Designing a minibinder for the UPF0235 protein KKY_3248

The target is the UPF0235 protein KKY_3248 from Devosiaceae, or possibly one domain of it. Its binding site spans strands and loops where arginines lie among smaller residues.

Target sequence: MTGPTFYTLLADGARVGLRVTPNADANRIEGARIRADGACLLAVRVCAPPDKGAANTAVIALLAKALSLPKSALTLASGQTSRTKVILVRGEPGPLFSALESLAAR

The starting design is a helical minibinder of 83 residues: PSFLERFERLANAAAIDFEEEGDYEVAEAARRMARAAPRASRREKRRFLRRLRRKLEEVLKREPDEEPMITLAVLEQLLRELQ

At the start, the binder's Arg9, Ala13, Ile70, Thr71 and Val74 rest against the target stretch from Ile34 to Gly38, while its acidic side chains pair with target Arg19, Arg35 and Arg83. Every structure and effect here comes from a computer prediction of the interface, with nothing measured in a laboratory.

Problem: How does p.Ile16Tyr, in binder helix 1, compare with the starting design?

Solution: It is a predicted gain, and the mutant becomes the working design. Ile16 has no lasting contact with the target, whereas Tyr16 lies against target Arg19 and Arg33. Aromatic rings pair well with arginine's flat, charged end, which probably explains the benefit.

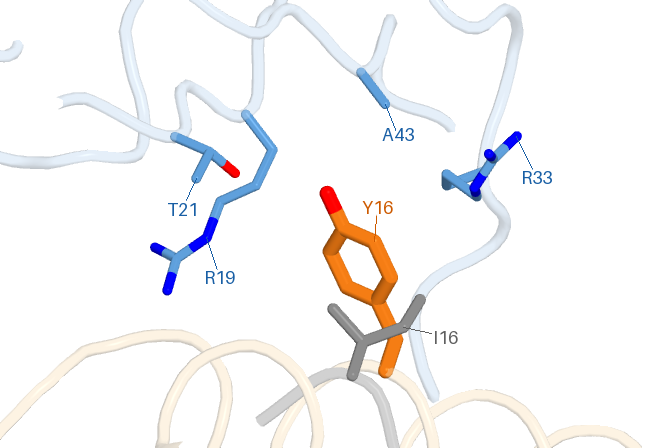
The replacement p.Ile16Tyr, with the old side chain gray, the new one orange, and target Arg19, Thr21, Arg33 and Ala43 blue. Only one of the repeated predictions is pictured each time, with dashes for its possible hydrogen bonds; the text counts only contacts that most of the models share.

Problem: What does p.Glu67Trp do in binder helix 4?

Solution: The modelled interaction gets stronger, so Trp67 is kept. Glu67 touches target Arg19, forms a salt bridge with Arg35 and hydrogen-bonds to Thr84. Tryptophan gives up those polar bonds but spreads across target Arg19, Arg33, Arg35 and Leu41, and the broader packing seems to be worth more.

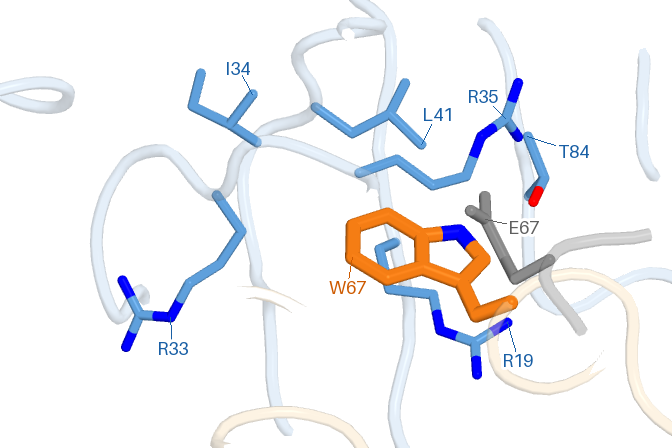
The replacement p.Glu67Trp beside target Arg19, Arg33, Arg35, Leu41 and Thr84.

Problem: What follows from p.Arg9Ile in helix 1?

Solution: Predicted binding is essentially unchanged, and Arg9 stays. Arginine touches target Ile34, Ala36 and Gly38 and hydrogen-bonds to the Ala36 backbone. Isoleucine retains only the packing against Ala36, suggesting that the other contacts add little.

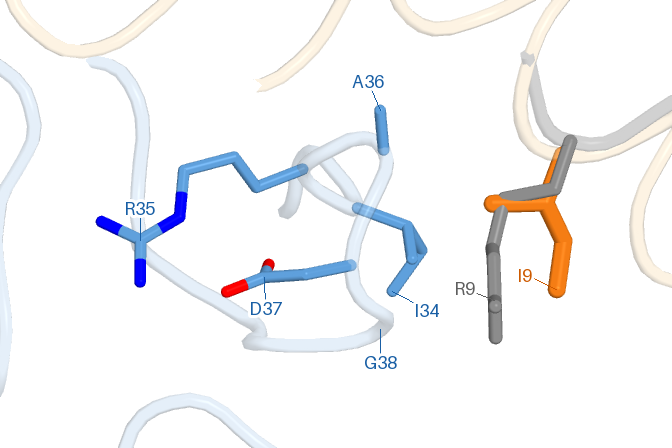
The replacement p.Arg9Ile with target Ile34 through Gly38.

Problem: How does p.Ile70Asp in helix 4 fare?

Solution: It brings a large predicted loss and is dropped. Ile70 rests on target Arg35 and Asp37, but the mutant cannot be placed reliably, so its contacts are unknown. Aspartate plausibly removes nonpolar packing while bringing negative charge near target Asp37.

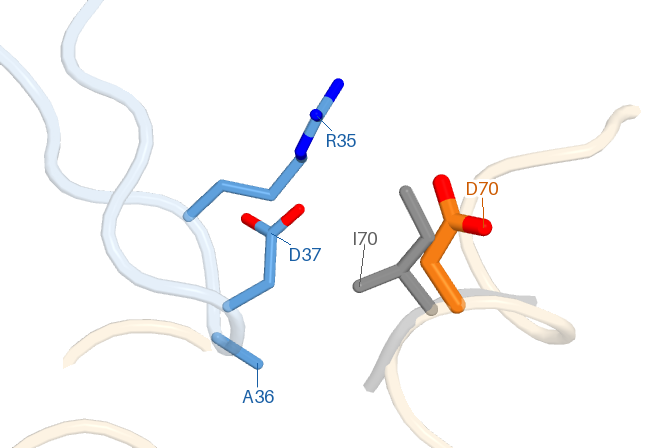
The p.Ile70Asp mutant overlaid on the working design's pose, with target Arg35, Ala36 and Asp37.

Problem: What is the effect of p.Asn12Arg in helix 1?

Solution: The mutant is predicted to bind more tightly and is carried forward. Neither side chain touches the target consistently, so the effect may be indirect. Among other shifts, binder Asp17 and Glu21 gain salt bridges to target Arg19 and Arg83 respectively, replacing those from binder Asp65 and Glu20.

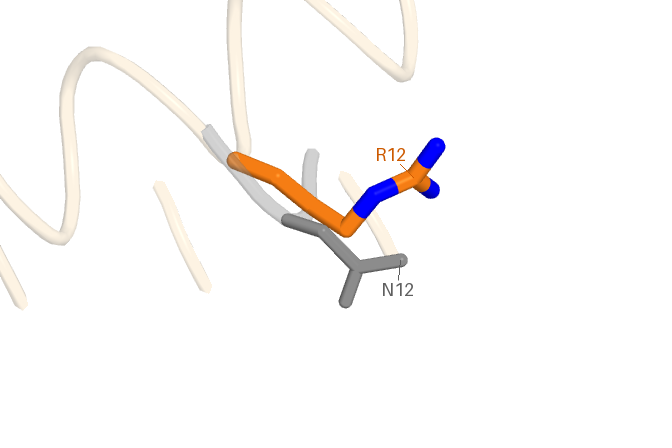
The replacement p.Asn12Arg, with no target residue near enough to draw.

Problem: What happens with p.Leu78Gln in helix 4?

Solution: The modelled interaction gets weaker, and Leu78 stays. Neither residue has a steady target contact. The salt bridges that binder Asp17 and Glu21 have just gained give way to others, but the contacts offer no clear cause.

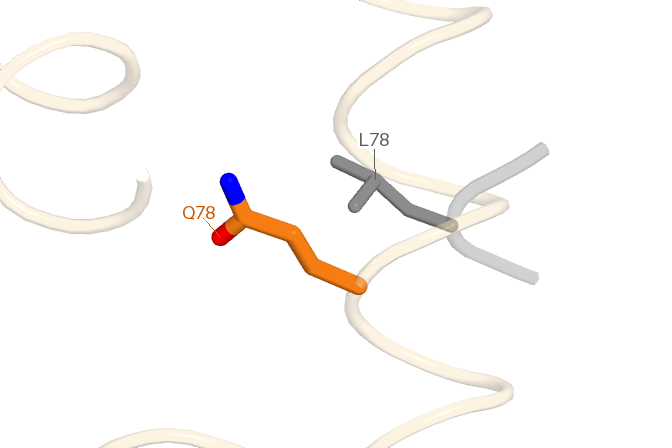
The replacement p.Leu78Gln, with no target residue in drawing range.

Problem: How does the working design respond to p.Tyr16Val in helix 1?

Solution: The mutant is predicted to bind far more weakly and is set aside. Valine loses tyrosine's hold on target Arg19 and Arg33. Like the original isoleucine, it appears too short to reach them.

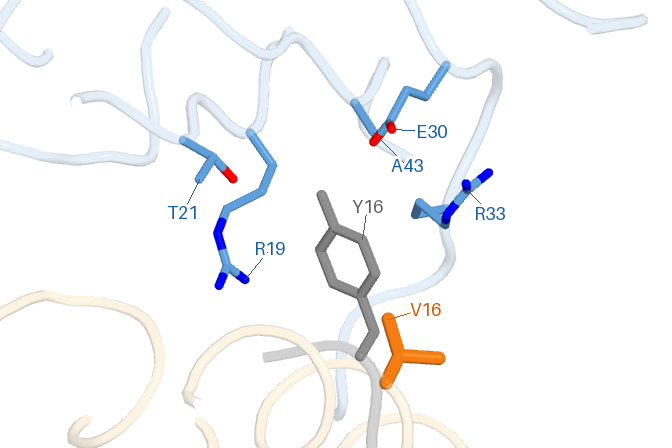
The replacement p.Tyr16Val with target Arg19, Thr21, Arg33 and Ala43.

Problem: What does p.Glu20Tyr do in helix 1?

Solution: The predicted loss is large, so Glu20 remains. Although close to the like charge of target Glu30, glutamate hydrogen-bonds to target Thr21 and forms a salt bridge with Arg45. Tyrosine instead leans on target Thr21, Pro22 and Arg83, which apparently cannot repay the lost polar bonds.

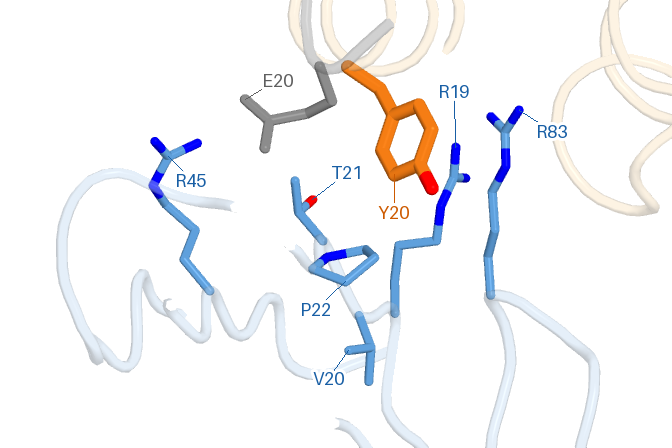
The replacement p.Glu20Tyr among target Thr21, Pro22, Arg45 and Arg83.

Problem: What comes of p.Ile70Arg in helix 4?

Solution: The modelled interaction gets much weaker, and Ile70 is retained. No dependable arrangement of the complex emerges. Since both charges fare badly here, the surface formed by target Arg35 and Asp37 probably suits a nonpolar partner.

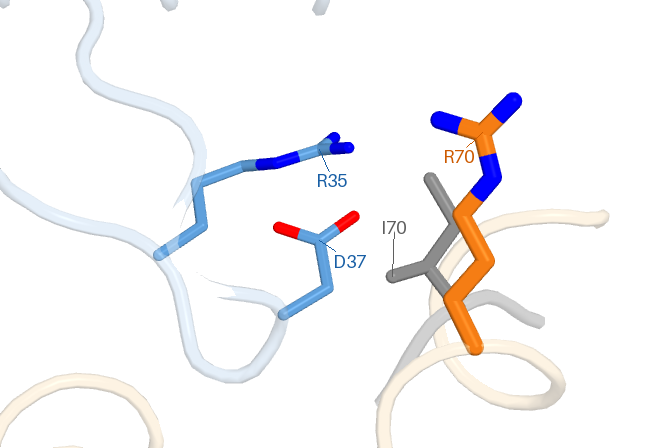
The replacement p.Ile70Arg beside target Arg35 and Asp37.

Problem: How does the charge reversal p.Glu21Lys in helix 1 turn out?

Solution: It gives a large predicted loss and is discarded. Glu21 forms a salt bridge with target Arg83, whereas lysine puts a positive charge beside that arginine, presumably turning attraction into repulsion.

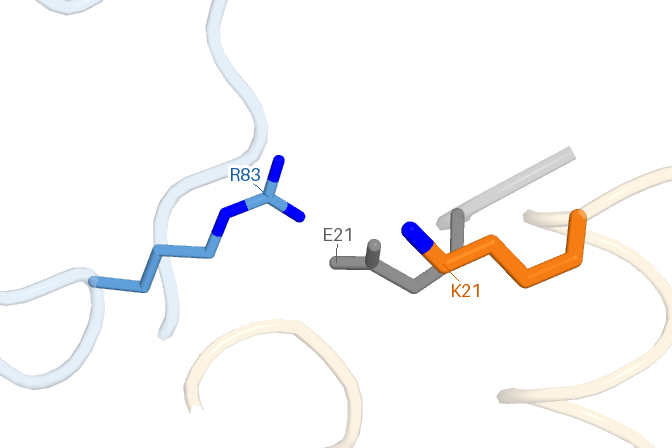
The replacement p.Glu21Lys next to target Arg83.

Problem: What is the result of p.Val74Met in helix 4?

Solution: This mutant is predicted to bind more weakly, so Val74 stays. Both side chains touch target Ala36 and Asp37, while salt bridges rearrange elsewhere. Methionine may fit this loop less neatly than compact valine.

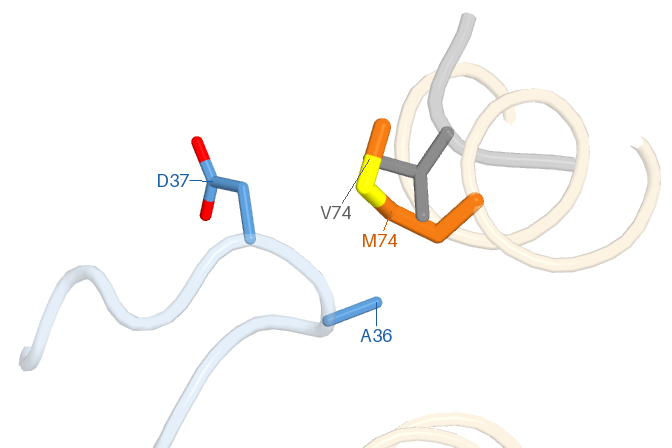
The replacement p.Val74Met with target Ala36 and Asp37.

Problem: How does p.Glu20Trp in helix 1 compare with the working design?

Solution: The modelled interaction gets far weaker, and the replacement is dropped. Tryptophan lies against target Thr21 and Arg45 without glutamate's hydrogen bond or salt bridge. As with tyrosine, a ring seems a poor substitute for those bonds.

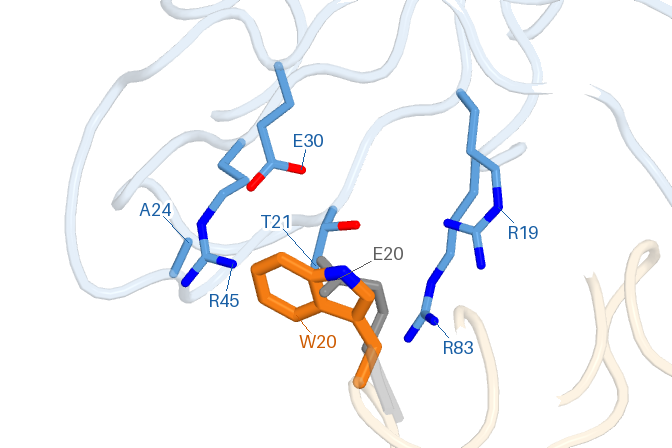
The replacement p.Glu20Trp among target Thr21, Glu30, Arg45 and Arg83.

Problem: What follows from p.Val74Leu in helix 4?

Solution: A large predicted loss leaves Val74 in place. Leucine meets target Ala36 and Asp37 just as valine does, so the contacts do not explain the drop. Together with methionine, it suggests limited room for longer side chains.

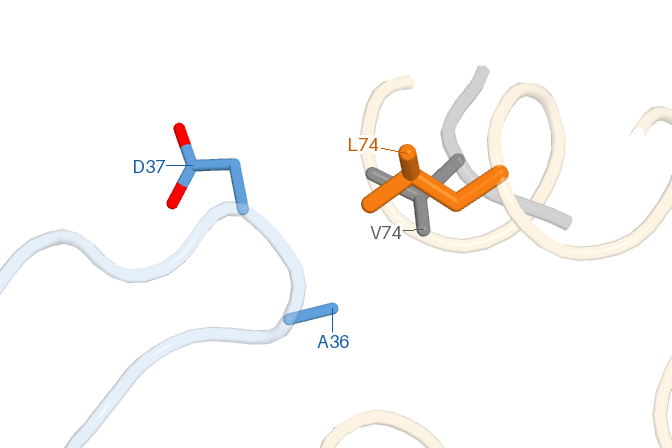
The replacement p.Val74Leu beside target Ala36 and Asp37.

Problem: What happens with p.Asp17Leu in helix 1?

Solution: The mutant is predicted to bind more tightly and becomes the working design. Asp17 has a salt bridge with target Arg19, which leucine only grazes. However, binder Asp65 takes up that pairing and binder Tyr16 reaches target Ala43, though binder Glu21 loses its bridge to target Arg83. The benefit may come from this rearrangement.

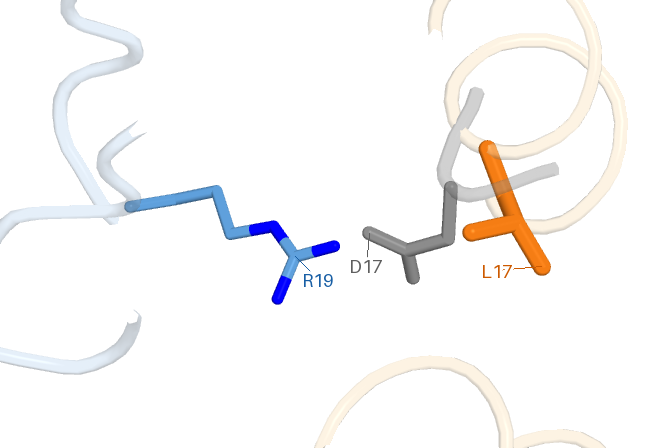
The replacement p.Asp17Leu next to target Arg19.

Problem: What is the effect of p.Ala13Leu in helix 1?

Solution: The predicted loss is large, and Ala13 stays. Alanine sits against target Arg35 and Ala36, while the mutant's position on the target is uncertain. Leucine is probably too bulky for so close an approach.

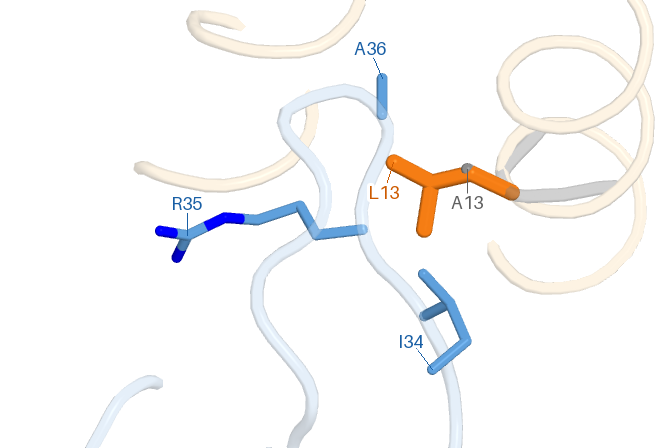
The p.Ala13Leu mutant overlaid on the working design's pose, with target Ile34, Arg35 and Ala36.

Problem: How does p.Trp67Met in helix 4 fare?

Solution: It is predicted to bind much more weakly and is not kept. Trp67 now covers target Arg19, Arg33, Ile34, Arg35 and Leu41, of which methionine reaches only Arg19 and Arg35. As with the original glutamate, a slender chain seems unable to match the broad ring.

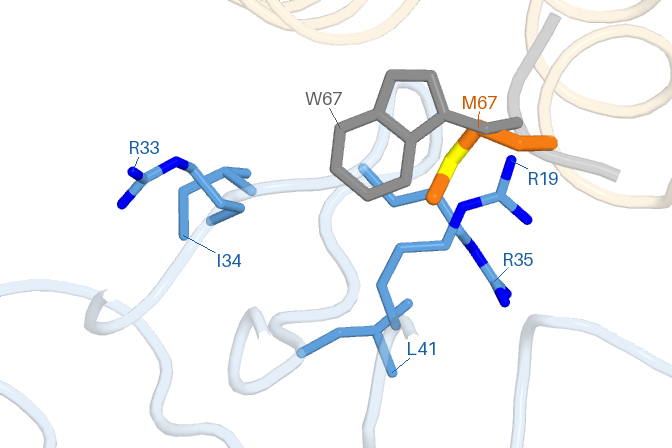
The replacement p.Trp67Met with target Arg19, Arg33, Ile34, Arg35 and Leu41.

Problem: What does p.Tyr16Ala do in helix 1?

Solution: The modelled interaction gets much weaker, so Tyr16 remains. Tyrosine rests on target Arg19, Arg33 and Ala43, whereas alanine merely brushes Arg33. This again suggests that the ring's reach and flat face matter.

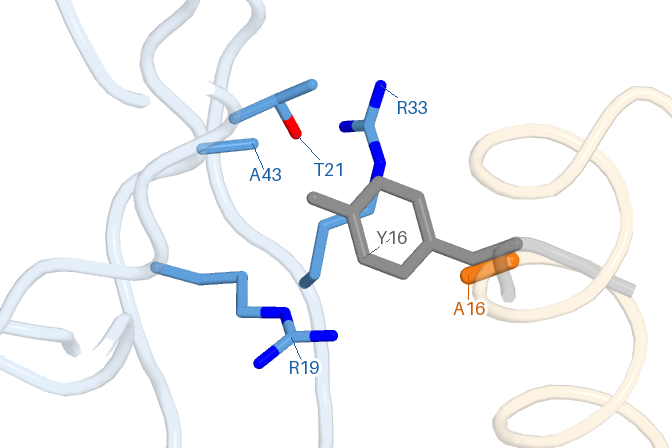
The replacement p.Tyr16Ala with target Arg19, Thr21, Arg33 and Ala43.

The best design overall is p.Asn12Arg + p.Ile16Tyr + p.Asp17Leu + p.Glu67Trp. Its interface is modelled with confidence, and it is predicted to bind far more tightly than the starting design.

Final sequence: PSFLERFERLARAAAYLFEEEGDYEVAEAARRMARAAPRASRREKRRFLRRLRRKLEEVLKREPDEWPMITLAVLEQLLRELQ

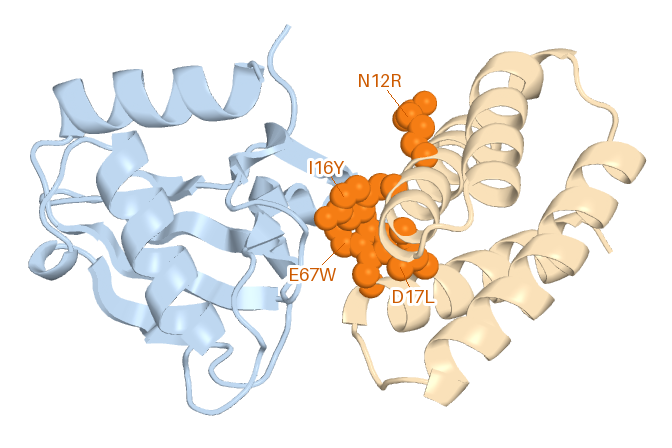
The whole final complex, with the target pale blue, the binder pale orange and side chains that differ from the start as orange spheres.

For this target, the predictions favor aromatic rings over the strand arginines: binder Tyr16 against target Arg19 and Arg33, and binder Trp67 across these, Arg35 and Leu41. Beside target Arg35 to Asp37, they favor closely fitted nonpolar residues, namely binder Ala13, Ile70 and Val74. They also favor glutamate at binder positions 20 and 21. In the final complex, binder Glu20 bonds to target Arg19, Thr21 and Arg83, and binder Glu63 and Asp65 also pair with Arg83. Binder Arg12 and Leu17 seem to help indirectly, while position 9 accepts arginine or isoleucine.

In the binder, the predictions argue against smaller nonaromatic residues at 16 and 67, extra bulk at 13 and 74, either charge at 70, rings at 20, lysine at 21 and glutamine at 78.